Review of a minibinder against BolA

The binder covered a surface of the bacterial DNA-binding transcriptional regulator BolA where a helix, basic at one end and more hydrophobic at the other, lay beside a strand and a cluster of histidines.

Target sequence: MSTTAELPTTAALEAVLREKLAPTELEVIDESAAHAGHSGANAAGYGTHFRVRIASPMFDGNPRVARHRLVYDALQVFIAQGLHAIAIEVL

Starting design, a 64-residue minibinder: SELYDLNFKGVEEAGLSSPEDIKEFMREFLNALEEAEKTGNEEEEIKMIKKFIKRFKKEYRKRQ

Co-folded model of the target and the binder:
Amino acid sequence: MSTTAELPTTAALEAVLREKLAPTELEVIDESAAHAGHSGANAAGYGTHFRVRIASPMFDGNPRVARHRLVYDALQVFIAQGLHAIAIEVL
Amino acid sequence: SELYDLNFKGVEEAGLSSPEDIKEFMREFLNALEEAEKTGNEEEEIKMIKKFIKRFKKEYRKRQ
């Protein structure tokens, strides 16, 4: 049915991260509810703020910001769907 | 962890909502983090990122 009406989900972010970064550890947590009401945010209360806890062999040899850049680039497609921000924890 | 929470505050405070504006902010945020990382000092990194967010917000509002 409609593929453009919904905000991103943890399942969707997980799928893309597994495809692009082949993580050995991965947990995606929707933290949007903790940020509800800050920026006119009772629009949804989900799908805008995620925490990503991740370990990947693609991070080997990369400094901290480059590792974050890899995760950001993988999730860039979700910004059009309403992703506002991510907090990245490299394990 | 305070460094990465600042990207949420930057998006919220500037009121960014278009995908293009959010992409621009995130790109510049990561560039600012890369420069801040060179100091090797977390306290200085936080100061640099807060300054970046203030500049970005001011510049963004001028374009509105």

The binder's first helix lay against target Ile86 and the histidines, its second ran from target Ile79 to Arg64, and its third also reached Arg64. All structures and changes in binding described here came from computation, not measurement. Throughout, edited residues belong to the binder and their contact partners to BolA.

1. The first mutant combined V11H, I22S and E34V. Val11 had rested on target His84 and Ile22 on Ile79, while Glu34 had formed a salt bridge with Arg69. Predicted affinity was essentially unchanged, and the starting design was kept. The binder shifted, with His11 against His84 and Ala85, and Ser22 and Val34 only grazing BolA. New contacts from the first helix may have offset the losses.

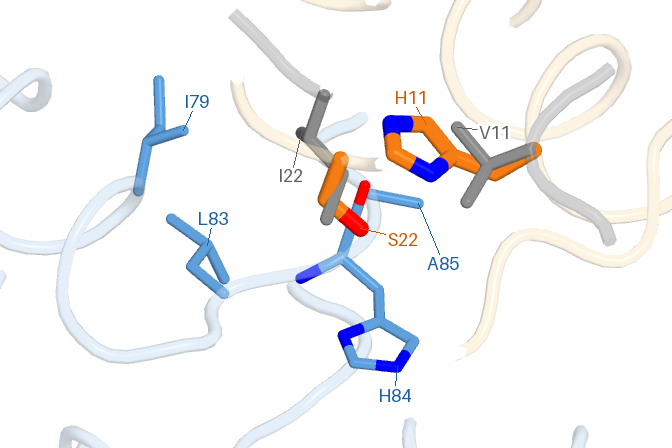
V11H and I22S, with old side chains gray, new ones orange, and target Ile79, His84 and Ala85 blue. Dashes in these pictures mark polar contacts in a single prediction; the text goes by what most predictions agree on, which may be fewer bonds.

2. I22V, L33K and E34Q altered the second helix, where Ile22 had touched target Ile79, Leu33 had brushed Val65 and Glu34 had paired with Arg69. The mutant scored below the starting design. It could not be placed reliably on BolA, so repulsion between Lys33 and the target's arginines remained only a possibility.

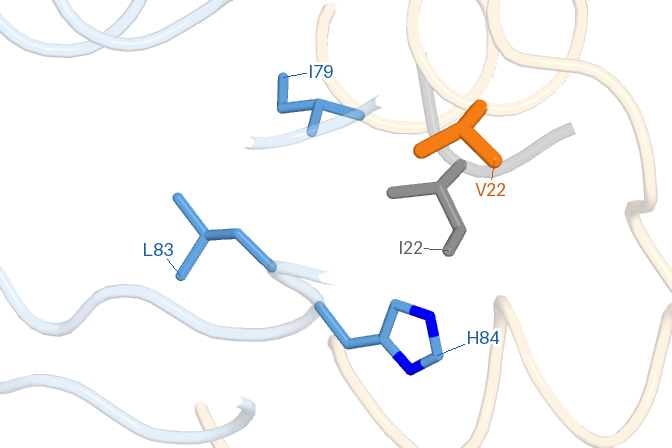
I22V beside target Ile79, Leu83 and His84.

3. Y4L, L30N and E34T replaced Tyr4, which had lain on target His68, Leu30, on Arg69 and Tyr72, and Glu34, the partner of Arg69. Together they were predicted to diminish binding. No dependable arrangement emerged, though polar asparagine was plausibly a poor substitute for leucine's hydrophobic packing.

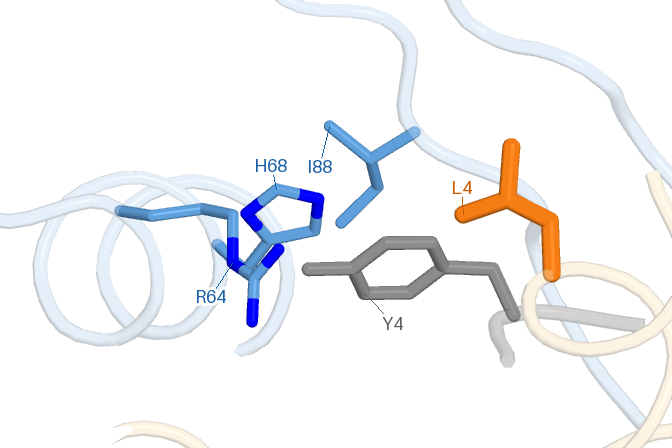
Y4L laid onto the earlier design's pose, with target Arg64, His68 and Ile88.

4. Next came F8Y, E34K and E37Y. Phe8 had nestled among target His35, His49, Ala85 and Ile86, while Glu34 and Glu37 had bridged to Arg69 and Arg64. Predicted affinity fell, and the binder's placement was uncertain. Losing two acids and adding a lysine opposite arginines may have hurt, as may the hydroxyl on Tyr8.

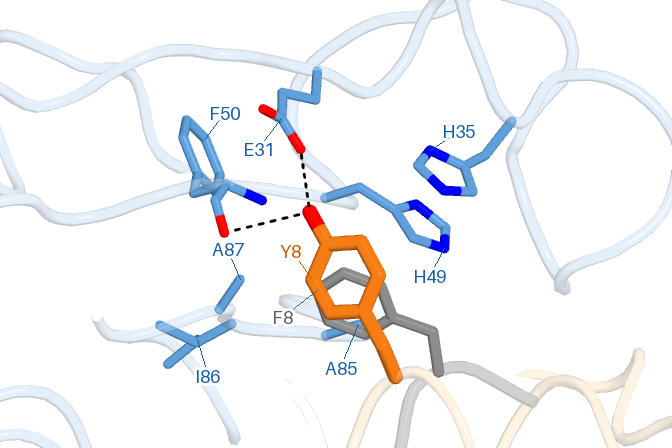
F8Y among target His35, His49, Ala85 and Ile86.

5. K23A, E37P and E45H changed Lys23, which had leaned on target Ile79, and both glutamates paired with Arg64. This combination was expected to reduce affinity. The complex was too uncertain to interpret, but Arg64 presumably lost its acidic partners, and proline may have distorted the second helix.

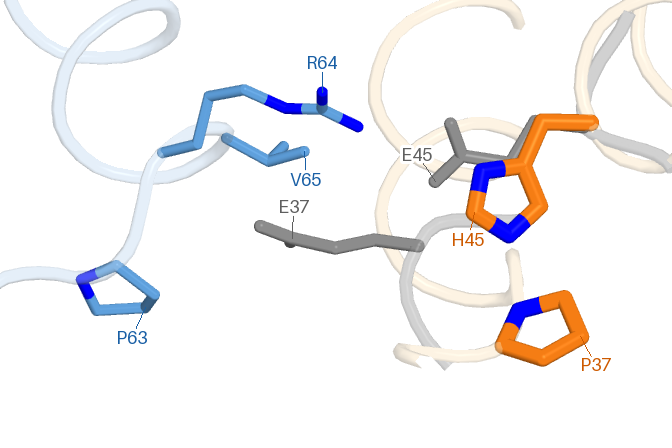
E37P and E45H laid onto the earlier design's pose, near target Pro63, Arg64 and Val65.

6. Y4D, M26E and L33M replaced residues that had met target His68, Tyr72 and, faintly, Val65, respectively. The modelled interface improved, making this the best design so far. Met33 spread across Arg64, Val65 and His68, Glu26 stayed on Tyr72, and Asp4 lay against Ile88 and Glu89 despite the latter's like charge. Binder Glu12 gained a hydrogen bond to His35, while Glu37 lost its salt bridge. Methionine's flexible reach may have helped, but no edit was tested alone.

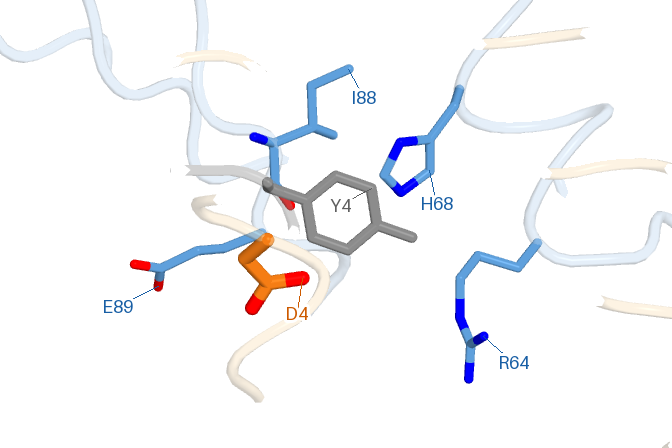
Y4D with target Arg64, His68, Ile88 and Glu89.

7. On this new background came E26L, N31D and E45D. Glu26 had contacted target Tyr72, Asn31 had skimmed Arg69 and Glu45 had paired with Arg64. The mutant scored about level with the best design so far and was not kept. In a shifted pose, Leu26 met Gln76 and Ile79, and Asp31 had no lasting partner. Asp45 preserved the salt bridge, suggesting that a shorter acid could serve there.

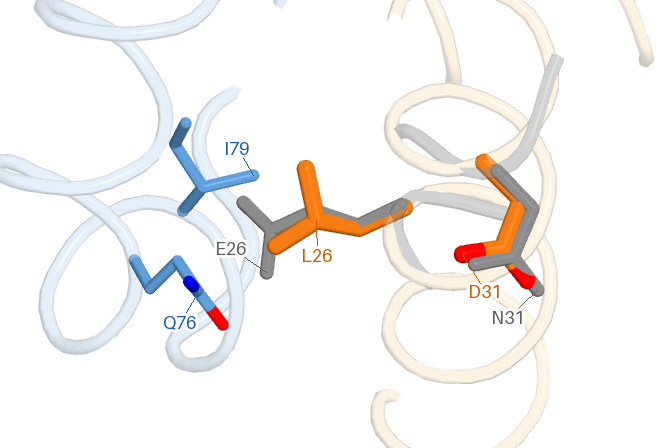
E26L and N31D with target Gln76 and Ile79, the old binder laid onto the new pose.

8. D5M, E26L and L30Y involved Asp5, by now salt-bridged to target Arg51, Glu26 on Tyr72, and Leu30 on His68, Arg69 and Tyr72. The modelled interface deteriorated. Leu26 and Tyr30 kept the same partners, but Met5 traded the salt bridge for contact with Ala87, and binder Met33 lost His68. The missing charge pair or tyrosine's bulk could have been responsible.

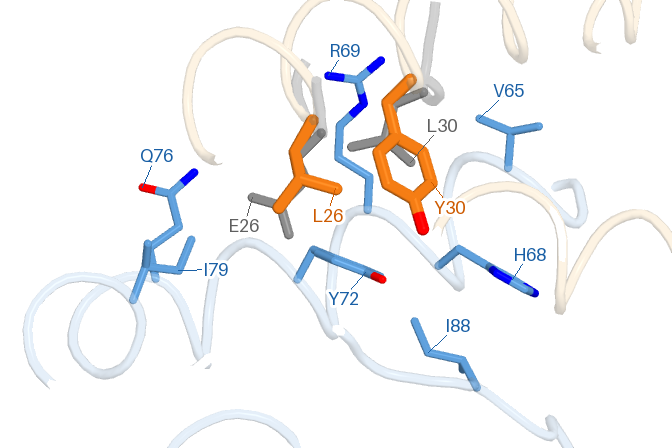
L30Y and E26L with target His68, Arg69, Tyr72 and Gln76.

9. L30V alone shortened the side chain lying against target His68, Arg69 and Tyr72. Predicted affinity fell. Val30 touched only Val65, and a new salt bridge from binder Asp4 to Arg64 did not compensate. Valine, which is also less suited to helices, probably could not fill the space as leucine had.

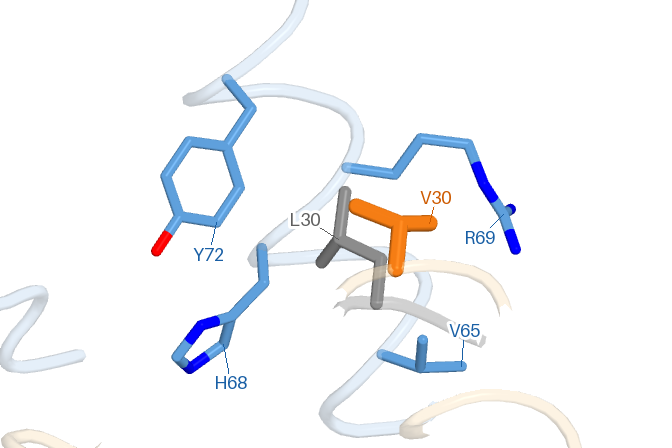
L30V with target Val65, His68, Arg69 and Tyr72.

10. L3F, D5L and E12L all lay in the first helix. Leu3 had touched target Arg64, Asp5 had paired with Arg51, and Glu12 had hydrogen-bonded to His35 and His38. The mutant scored far below the best design so far and had no trustworthy placement. Leucine side chains can form neither salt bridges nor hydrogen bonds, a likely cost, though the larger Phe3 may have contributed.

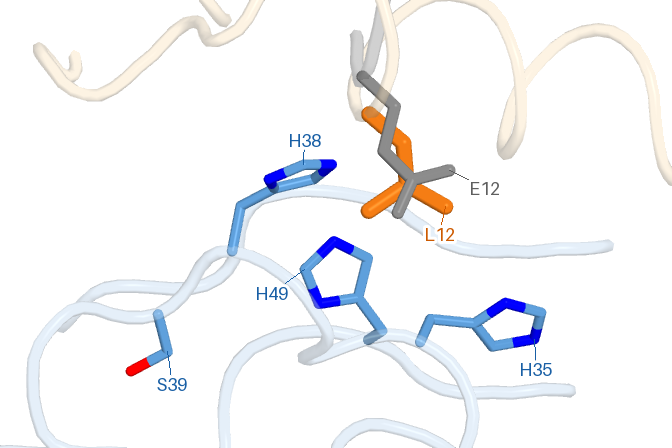
E12L near target His35, His38, Ser39 and His49.

11. D4E, F8M and E34D changed Asp4, beside target Ile88 and Glu89, Phe8, in the pocket around His49 and Ile86, and Glu34, on Val65 and Arg69. Predicted binding held roughly steady, and the edits were not carried forward. Glu4 added a backbone hydrogen bond with Ile88, Met8 retained the pocket contacts except Phe50, and Asp34 still bridged to Arg69. Conserving each position's character apparently sufficed.

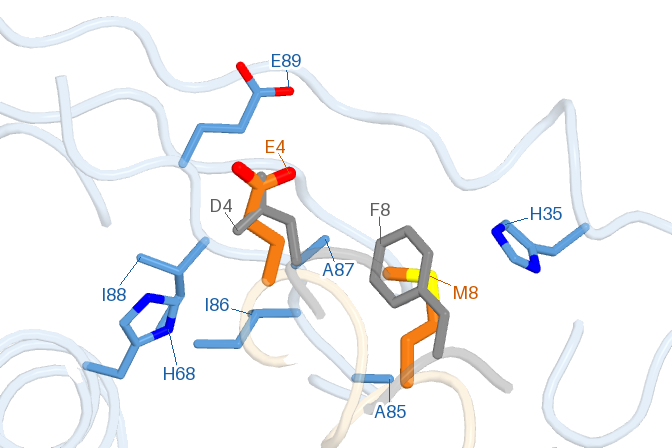
F8M and D4E with target His35, Ile86, Ile88 and Glu89.

12. N7Y, E26N and E45K followed. Asn7 had hydrogen-bonded to the backbone of target Ile86 and, like Glu26, touched Tyr72; Glu45 had paired with Arg64. The edits were predicted to diminish binding. Tyr7 lay on Tyr72, Ala85 and Ile86 without the hydrogen bond, Asn26 scarcely reached Ile79, and Lys45 found no steady partner. Binder Asp5 lost its salt bridge, though Glu37 regained one. Charge reversal opposite Arg64 was one plausible cause.

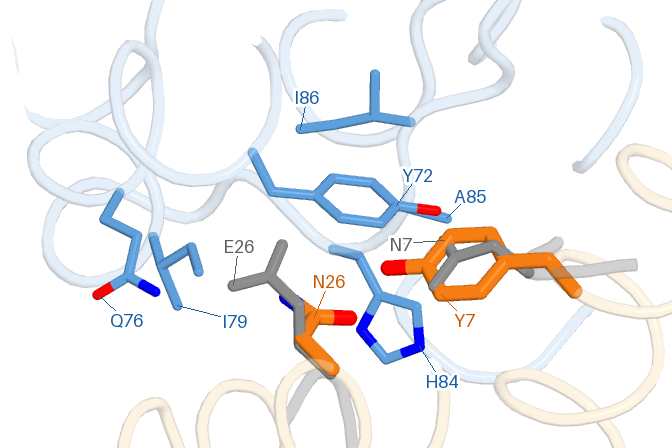
N7Y and E26N with target Tyr72, Ile79, Ala85 and Ile86.

13. N7P, K23R and F29Y replaced Asn7, at target Tyr72 and Ile86, Lys23, on Ile79, and Phe29, at the fringe of Tyr72. Predicted affinity rose sharply, and this became the best design so far. Tyr29 settled against Tyr72, Arg23 stayed on Ile79, and binder Glu26 gained a hydrogen bond to Gln76. Pro7 made only glancing contact. A closer fit around Tyr72 may have outweighed the lost bond to Ile86, but the credit could not be divided.

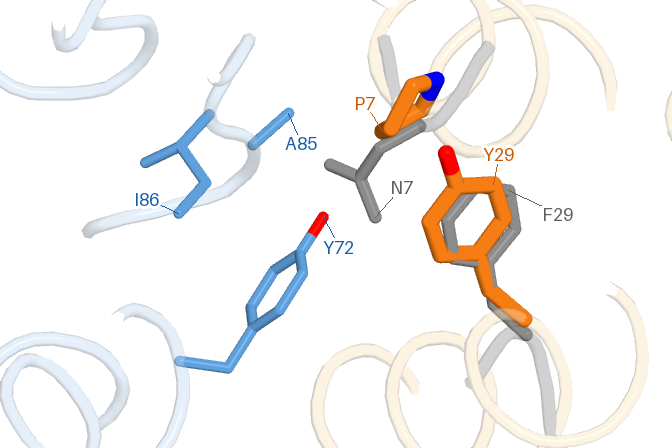
N7P and F29Y with target Tyr72, Ala85 and Ile86.

14. D5P, F8W and I22L altered Asp5, paired with target Arg51, Phe8, in its pocket, and Ile22, on Ile79 and His84. They were expected to reduce affinity greatly, and no reliable complex was obtained. Tryptophan may have overfilled the pocket, while Pro5 removed an acid and could have strained a helix that already held a proline.

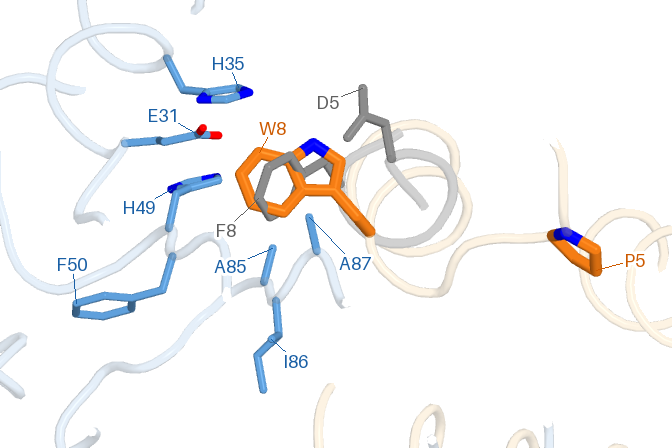
F8W and D5P with target His35, His49, Phe50 and Ile86.

15. E24R reversed the charge of a second-helix residue that had no persistent contact with BolA. It was predicted to boost binding and was kept in the best design so far. Arg24 made no steady contact either, so the contacts did not explain the gain.

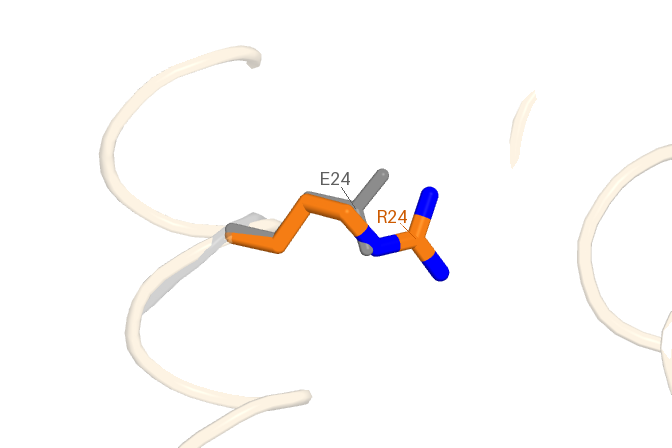
E24R, with no target residue close enough to be drawn.

16. P7D replaced the proline that had lightly brushed target Tyr72, Ala85 and Ile86. The mutant scored below the best design so far. Asp7 formed a salt bridge with Arg64 and hydrogen bonds to His68 and the Ile88 backbone, but binder Glu34 lost its bridge to Arg69 and Glu12 its packing against His38. The new interactions may have come at the expense of the wider fit.

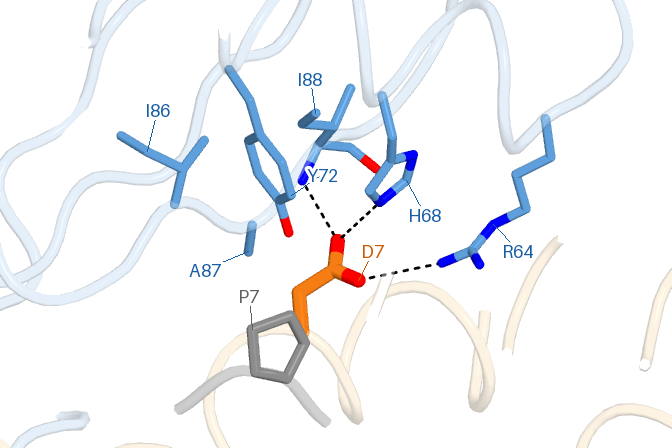
P7D with target Arg64, His68, Tyr72 and Ile88.

The best design overall was mutant 15, which carried Y4D, N7P, K23R, E24R, M26E, F29Y and L33M. It scored far above the starting design, and its interface was modelled with confidence.

Final sequence: SELDDLPFKGVEEAGLSSPEDIRRFEREYLNAMEEAEKTGNEEEEIKMIKKFIKRFKKEYRKRQ

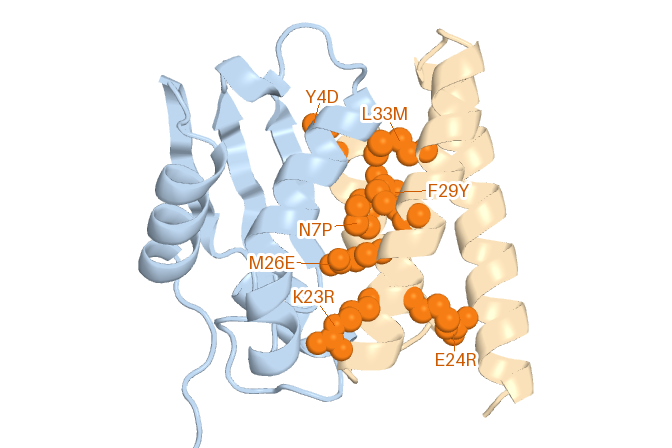
The whole final complex, with BolA pale blue, the binder pale orange and the side chains that differ from the start as orange spheres.

The predictions favored a hydrophobic center edged with acids. Binder position 8 suited phenylalanine, with methionine tolerated, in the pocket formed by target His35, His49 and Ala85 to Ala87. Along the target helix, the favored design placed Met33 by Val65, Leu30 on His68, Arg69 and Tyr72, Tyr29 and Glu26 on Tyr72, and Pro19, Ile22 and Arg23 around Ile79. At the edges, binder Asp5, Glu34 and Glu45 paired with target Arg51, Arg69 and Arg64, although one mutant lost the Glu34 bridge without a net penalty. Binder Glu12 and Glu26 supplied hydrogen bonds to His35 and Gln76.

Single edits gave the clearest predicted preferences: leucine over valine at 30, proline over aspartate at 7, and arginine over glutamate at 24. Combined edits argued, less firmly, against removing the acids at 5 and 12, placing lysine opposite the target's arginines, or enlarging the side chains at 8 and 30.